A protein surface that mixes exposed leucines and a tyrosine with charged and amide side chains poses a double problem: a binder has to cover the nonpolar groups while compensating the polar ones for the water they lose. A site of this kind, on a DUF115 domain-containing protein from a Euryarchaeota archaeon, was the target of a 112-residue nanobody.

Target sequence: MFERMMMNPPSEALQLQRDAITAFGWSIDDDRKAVESVKEILSDMLADSDLLWRYLANSLRAAKGITIVGADARGDYLSRLEHERFIVADGAFAAFTDLDPSFIKRVIAIVSDADGGEGMRQAMRHSHIVWILHPHGDNLKEVNDLAQRLKELERNVVLTHQLEEDIVGAINIGGLTDGDRAACLARCVLDASAIKLSGFSVGGIGRWSGKSDSELKLLKLDWMVRILDSLGLMISEPVS

Starting nanobody sequence: EVQLVESGGGLVQAGGSLRLSCVASGITFSKSFLAWYRQPPGNERDWVATILRGGPNDADSVKGRFTVSRDNAKNTLYLQMNSLEPEDTATYYCWDLDKEIWGQGTLVTVSS

This is the structural model for those sequences.
């Protein structure tokens, strides 16, 4: 039997996403416009979306184990994961660049809202990585630029969104940030026991956060933790 | 029309290697999503590996023991199988994801 089933994120995670959007007051209309703008850029590439979603589901089910790699990822911890395959949150790909190349080959996908900097740009060099691109109302210029570059490089791209309505060419898989969205993707097809988290922080403002974004970042971290908990995933901080 | 023809199967000892080939005709090979599936005796067909349209010539599968690749000049999809185990015994099929067309299959038997 082929894995042609739709991505089915857990309903509690979807409800938490809706609650977070309400709490932040994000514009549904701006999010819709961002999705439609990226759809126009990618155009006929989106004809592959169903095949790519099936590929992602099959790749997840075939893996010995899946590790979701978040923004605080460390290469020395990743290097201990001998058989894991990876879904990487945006710029966290930078944690792979000094590792043996076999680790990059085990990256299945990168989840991106176009703010991953050099790590994001390094991931573009690897055509086996599927891009899970998330446009929303406050990243329009950046995500359009990324979509244009991914099209020029002929990369494999699928779109996500966070609207309640169905959108042709994009799927709401849950999640609020790139990290918890990657976890939602894995939970669409895998039990929580098959999934590990690496590079997720529970209680601190990331060292890379700008001052103007600090309060917003902490609020997003709170929602991220609630979403991960709804997925049955626990953040375990390694002791350095 | 679209035809996929697998070859390279046979009997191999556990720990050995085999390379399967699938020659395609009637498709735009470089622009196609192609896959390997396998059907163990008495079981359903299982996904082995997919090679993405426009993607790399190599992709890992089956916990890193198998590698799928393509040669666009020869219209051929390959499956390199290493560290074979008896549970890898199956008929291996090439499949065009877009056309939903199967090849005839090639039998791989791994003896202990």
């Amino acid at each position: 039997m082929f894995e042609r089933m739709m991505m089915n994120p857990p309903s509690e995670a979807l409800q938490l996403q809706r609650d977070a959007i309400t709490a932040f007051g994000w514009s549904i209309d701006d999010d819709r416009k961002a999705v439609e703008s990226v759809k126009e850029i990618l155009s006929d590439m989106l004809a592959d979306s169903d095949l790519l979603w099936r590929y992602l589901a099959n790749s997840l089910r075939a893996a010995k184990g899946i590790t979701i790699v978040g923004a605080d990822a460390r290469g020395d911890y990743l290097s201990r994961l001998e058989h894991e395959r990876f879904i990487v949150a945006d710029g966290a790909f930078a944690a792979f660049t000094d590792l043996d190349p076999s680790f990059i080959k085990r990256v299945i996908a990168i989840v991106s809202d176009a703010d991953g900097g050099e790590g994001m740009r390094q991931a573009m060099r690897h055509s086996h990585i599927v891009w899970i691109l998330h446009p929303h109302g406050d990243n329009l210029k950046e995500v359009n630029d990324l979509a244009q570059r991914l099209k020029e490089l002929e990369r494999n791209v699928v779109l996500t969104h966070q609207l309640e309505e169905d959108i042709v060419g994009a799927i709401n898989i849950g999640g609020l940030t790139d990290g918890d969205r990657a976890a939602c993707l894995a939970r669409c097809v895998l039990d929580a026991s098959a999934i590990k988290l690496s590079g997720f922080s529970v209680g601190g403002i990331g060292r890379w956060s700008g001052k103007s974004d600090s309060e917003l970042k902490l609020l997003k971290l709170d929602w991220m933790v609630r979403i991960l908990d709804s997925l049955g995933l626990m953040i375990s901080e390694p002791v350095s | 029309e679209v035809q996929l023809v697998e070859s390279g199967g046979g009997l191999v000892q556990a720990g050995g290697s085999l390379r399967l080939s699938c020659v395609a005709s009637g498709i735009t090979f470089s622009k196609s999503f192609l896959a390997w599936y396998r059907q163990p005796p008495g079981n359903e067909r299982d996904w082995v590996a997919t090679i993405l349209r426009g993607g790399p010539n190599d992709a890992d599968s089956v916990k890193g023991r198998f590698t799928v690749s393509r040669d666009n000049a020869k219209n051929t999809l390959y499956l390199q199988m290493n560290s074979l185990e008896p549970e890898d015994t199956a008929t291996y099929y090439c499949w065009d994801l877009d056309k939903e067309i199967w090849g005839q299959g090639t039998l791989v038997t791994v003896s202990s």

All structures and binding outcomes described here were predicted by computer, and none was measured. Residues were numbered sequentially along each chain, without an antibody numbering scheme. Each candidate was built from the running best and compared with it.

The replacement R53F, in CDR2, gave a large predicted loss. R53 had lain against target D48 and formed a salt bridge with it, whereas the phenylalanine variant could not be placed reliably on the target. The charge pair may have anchored the starting design, which remained the running best.

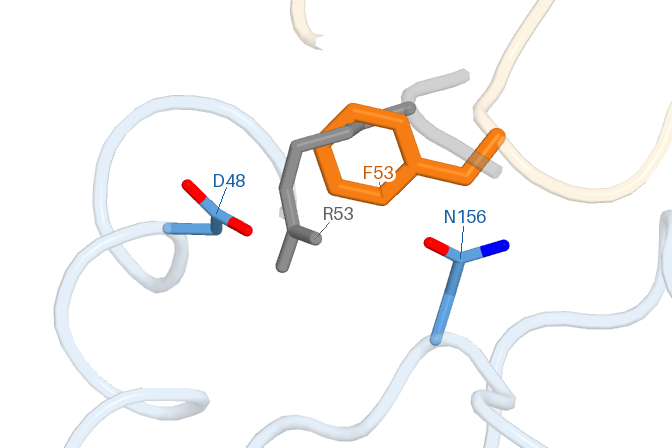
R53F is shown with the old side chain in gray, the new one in orange, and target D48 and N156 in blue. In every panel, a dashed line is a polar contact in that particular model; only those that persist from model to model count as bonds in the text.

With T50V, also in CDR2, predicted affinity was essentially unchanged. Threonine and valine, which are similar in shape, both rested against target Y55, suggesting that the hydroxyl mattered little. T50 was retained.

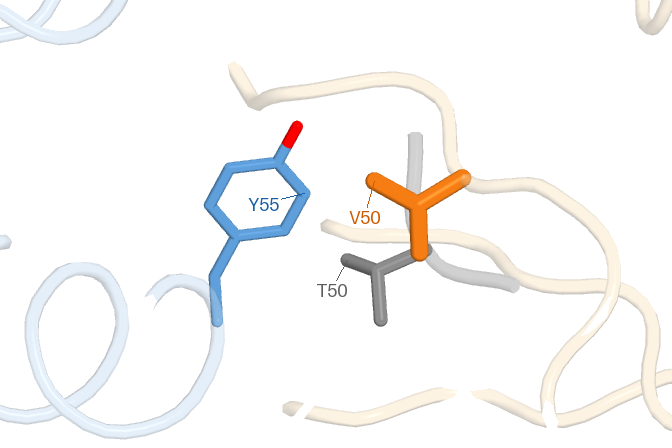
T50V is shown beside target Y55.

P56G, further along CDR2, made no appreciable difference to the modelled interface and was not kept. Proline had only grazed target S127 and glycine made no consistent contact, so there had apparently been little to lose.

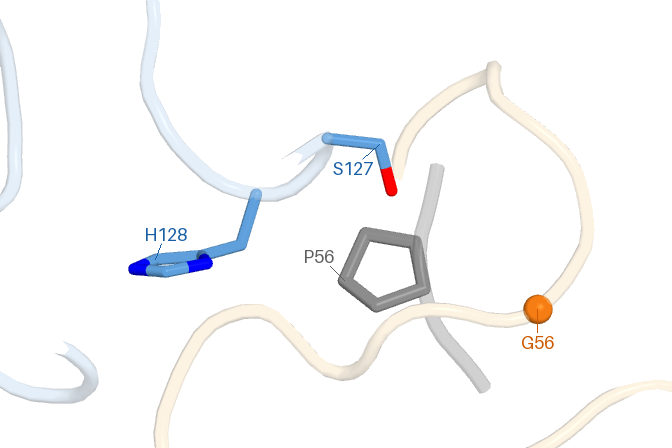
P56G is shown with target S127 and H128.

P56S, at the same position, increased predicted affinity and became the running best. Serine itself only brushed target H128, but the nanobody shifted on the target. The backbone of binder G54 gained a hydrogen bond to target N156, and binder N57 gained hydrogen bonds to target Y55 and R85. The benefit probably came through these neighbours, and the glycine result suggested that removing proline was not sufficient.

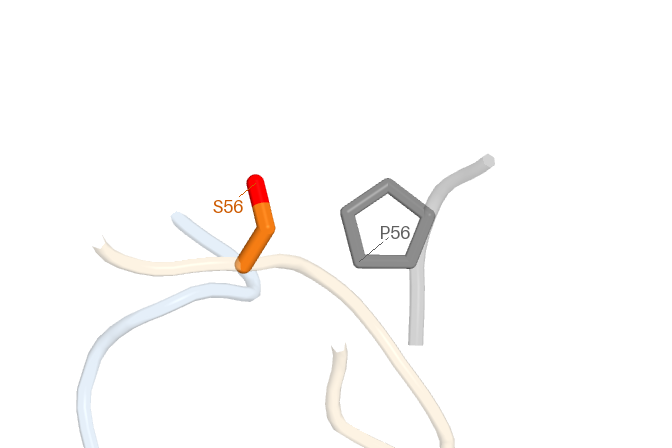
P56S is shown with the old binder laid onto the new pose and no target residue close enough to be drawn.

The CDR2 replacement G54T improved the modelled interface and was carried forward. Threonine preserved the backbone hydrogen bond to target N156 and added a hydrogen bond to the backbone of target E154. Elsewhere, binder D60 came against target R106 and the backbone of binder D98 bonded to target R54, while binder N57 lost its bond to target Y55.

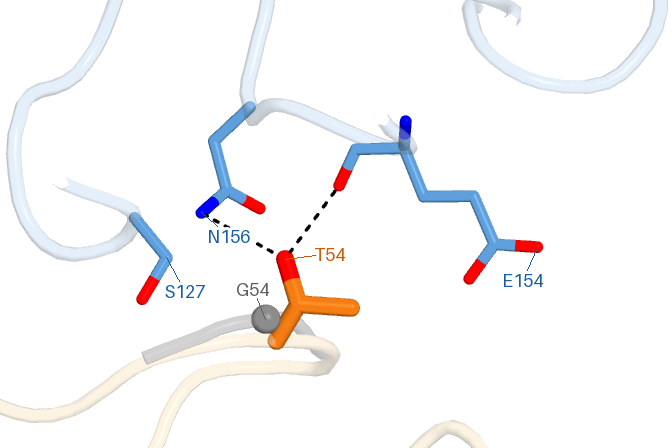
G54T is shown with target S127, E154 and N156.

A candidate combining G55E in CDR2 with E100L in CDR3 had far lower predicted affinity and was set aside. Binder G55 had been in marginal contact with target S127 and H128, as had binder E100 with target R54. No dependable binding arrangement emerged for the variant, and the loss could not be assigned to either replacement alone.

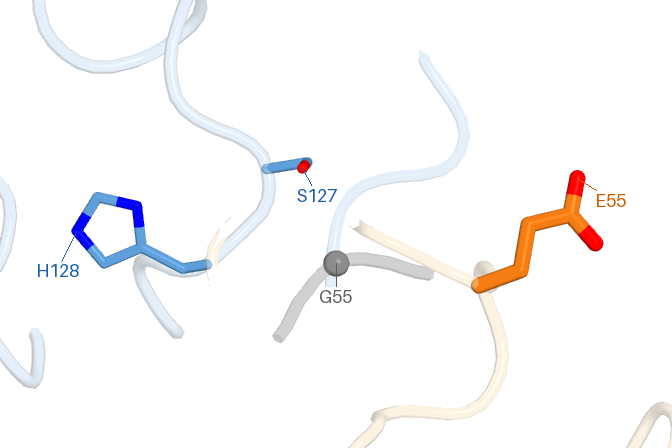
G55E is shown near target S127 and H128, with the variant laid onto the earlier design's pose.

F33I, in CDR1, brought a predicted gain and entered the running best. Phenylalanine had contacted target D48, L51 and L52, while isoleucine lay against target L51 and Y55. Binder E100 gained a salt bridge to target R54, and binder D60 lost its contact with target R106. The smaller, branched side chain may have let the binder settle more favorably against this helical patch.

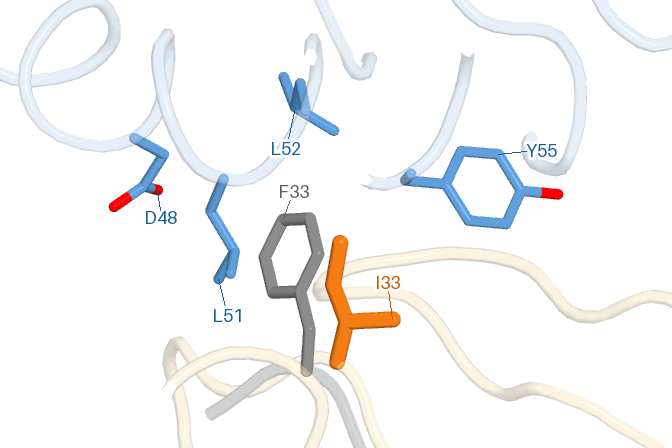
F33I is shown with target D48, L51, L52 and Y55.

T54A, in CDR2, left predicted affinity about level, and threonine stayed. Alanine gave up the hydrogen bond and packing with target E154 but kept the backbone bond to target N156. The E154 contacts therefore seemed dispensable, and the earlier gain at this position may have owed more to replacing a flexible glycine.

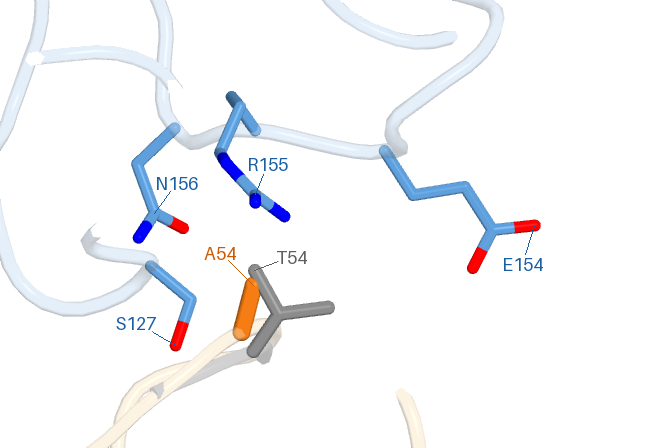
T54A is shown with target S127, E154, R155 and N156.

With the CDR2 replacement L52T, the modelled interface deteriorated sharply, and leucine was retained. Binder L52 had rested on target Y55 and N156. Threonine still touched Y55 and formed a hydrogen bond to N156, but binder R53 lost its salt bridge to target D48, and binder T54 exchanged its bonds to target E154 and N156 for bonds to target S127. The bulk of leucine probably helped to position the surrounding loop.

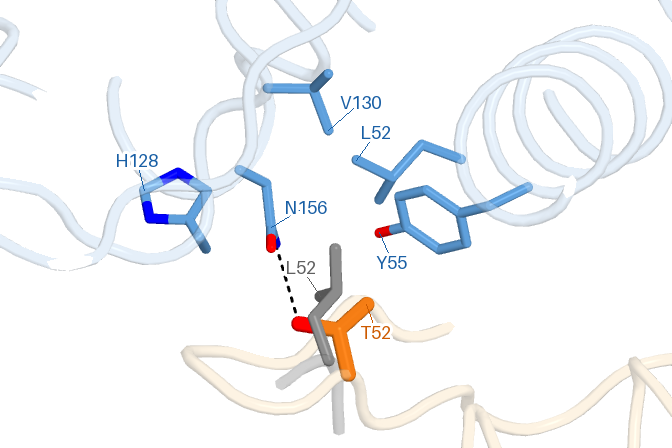
Binder L52T is shown with target L52, Y55, H128, V130 and N156.

R53F in CDR2 together with D98R in CDR3 gave higher predicted affinity, and both were carried forward. F53 surrendered the salt bridge to target D48 and instead lay across target D48, L51 and L52. R98 lost the aspartate's salt bridge and backbone hydrogen bond to target R54, but stayed against target L51 and formed its own salt bridge to D48. Binder I33 also gained contact with target L52. Since R53F alone had caused a large predicted loss, R98 plausibly took over the pairing with D48 and freed position 53 for nonpolar packing. However, D98R was never tested alone, and other positions had changed in the meantime.

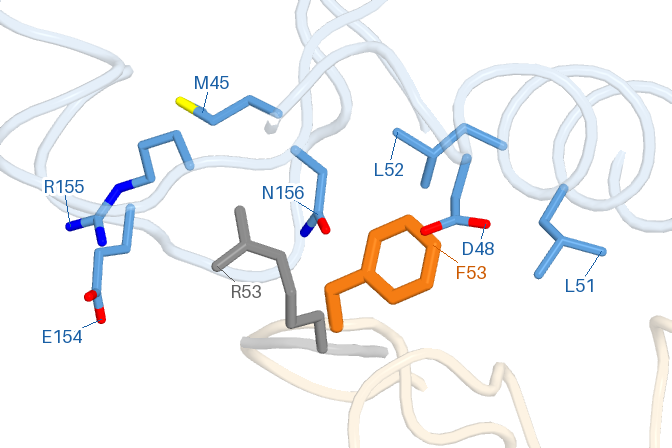
R53F is shown with target M45, D48, L51, L52, E154, R155 and N156.

R98W, in CDR3, decreased predicted affinity and was not adopted. Tryptophan spread over target E3, D50, L51 and R54, but the salt bridge to target D48 disappeared, as did the contact of binder I33 with target L52. Broader packing apparently did not make up for the charge pair.

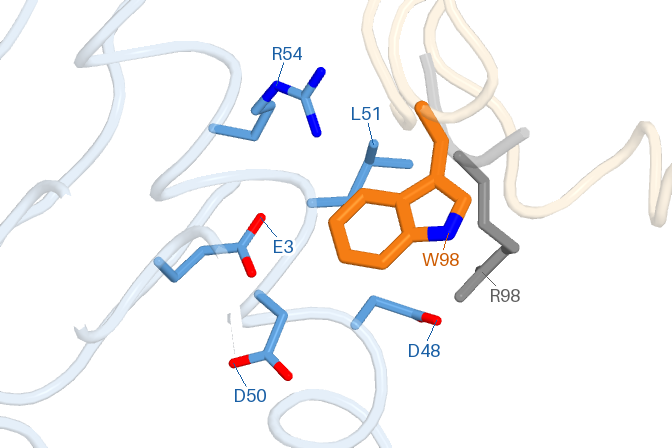
R98W is shown with target E3, D48, D50, L51 and R54.

D58N, in CDR2, produced no clear predicted gain or loss, so aspartate remained. Both residues bonded to target R85 through their backbone, which may explain why the side-chain charge mattered little. A new contact between binder K63 and target S102 brought no evident benefit.

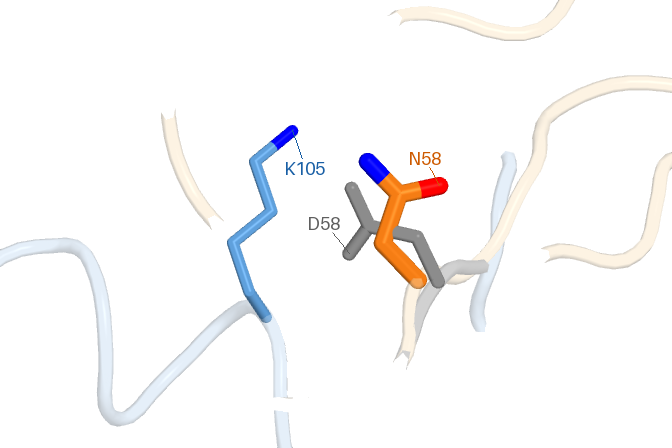
D58N is shown with target K105.

For L97F, in CDR3, predicted affinity held steady, and leucine was kept. Both residues touched target R54 and Y55 and made a backbone hydrogen bond to R54. Phenylalanine traded contact with target L51 for target N58, and binder L52 reached target H128, changes that appeared to balance out.

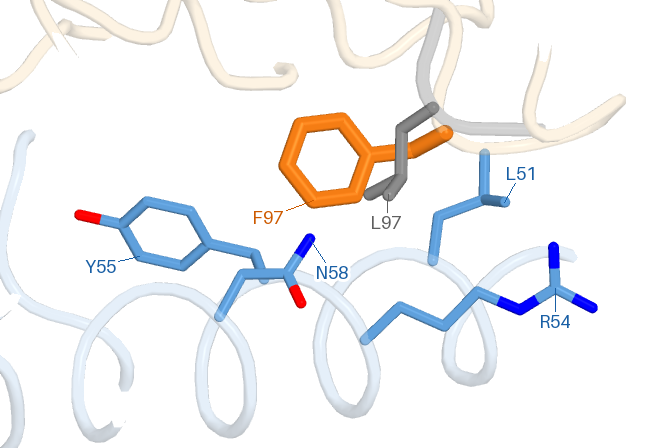
L97F is shown with target L51, R54, Y55 and N58.

The CDR2 replacement N57Y led to a large predicted loss and was discarded. Like asparagine, tyrosine formed a hydrogen bond to target R85, and it also pressed against target R85, I108 and H128. Binder framework residue W47, however, lost its contact with R85. The ring may have crowded this region, although the contacts alone did not explain the size of the loss.

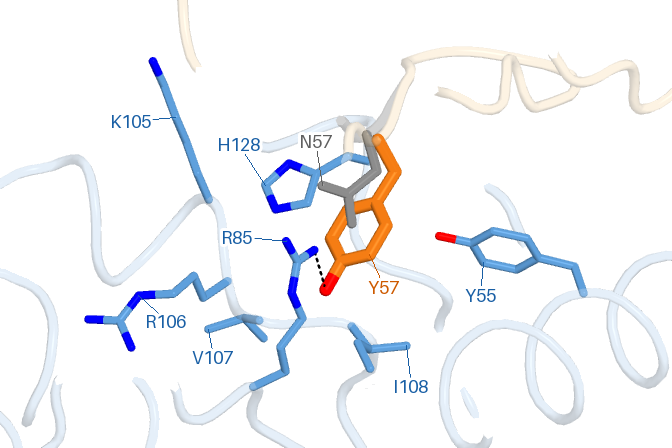
N57Y is shown with target Y55, R85, K105, R106, V107, I108 and H128.

The best design overall carried F33I, R53F, G54T, P56S and D98R. Its predicted affinity was far higher than that of the starting nanobody, and its interface was modelled with confidence.

Final nanobody sequence: EVQLVESGGGLVQAGGSLRLSCVASGITFSKSILAWYRQPPGNERDWVATILFTGSNDADSVKGRFTVSRDNAKNTLYLQMNSLEPEDTATYYCWDLRKEIWGQGTLVTVSS

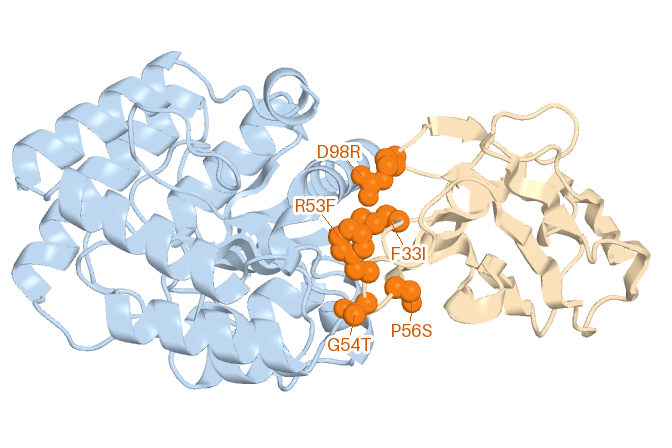
The whole final complex is shown with the target in pale blue, the binder in pale orange, and the side chains that differ from the start as orange spheres.

Taken together, the predictions favored nonpolar cover for target L51, L52 and Y55, supplied by binder I33, L52, F53 and L97 along with T50. Valine served about as well at position 50, as did phenylalanine at 97. They also favored complementary charges around this patch, particularly an arginine paired with target D48, which the final design supplied from position 98. Binder E100 and D60 paired with target R54 and R85, respectively.

Along CDR2, the predictions favored threonine or alanine at 54, with its backbone bonded to target N156, serine at 56, and asparagine at 57 bonded to target R85. They disfavored leaving target D48 without a positive partner, shortening binder L52 to threonine, placing tyrosine at 57, and combining G55E with E100L.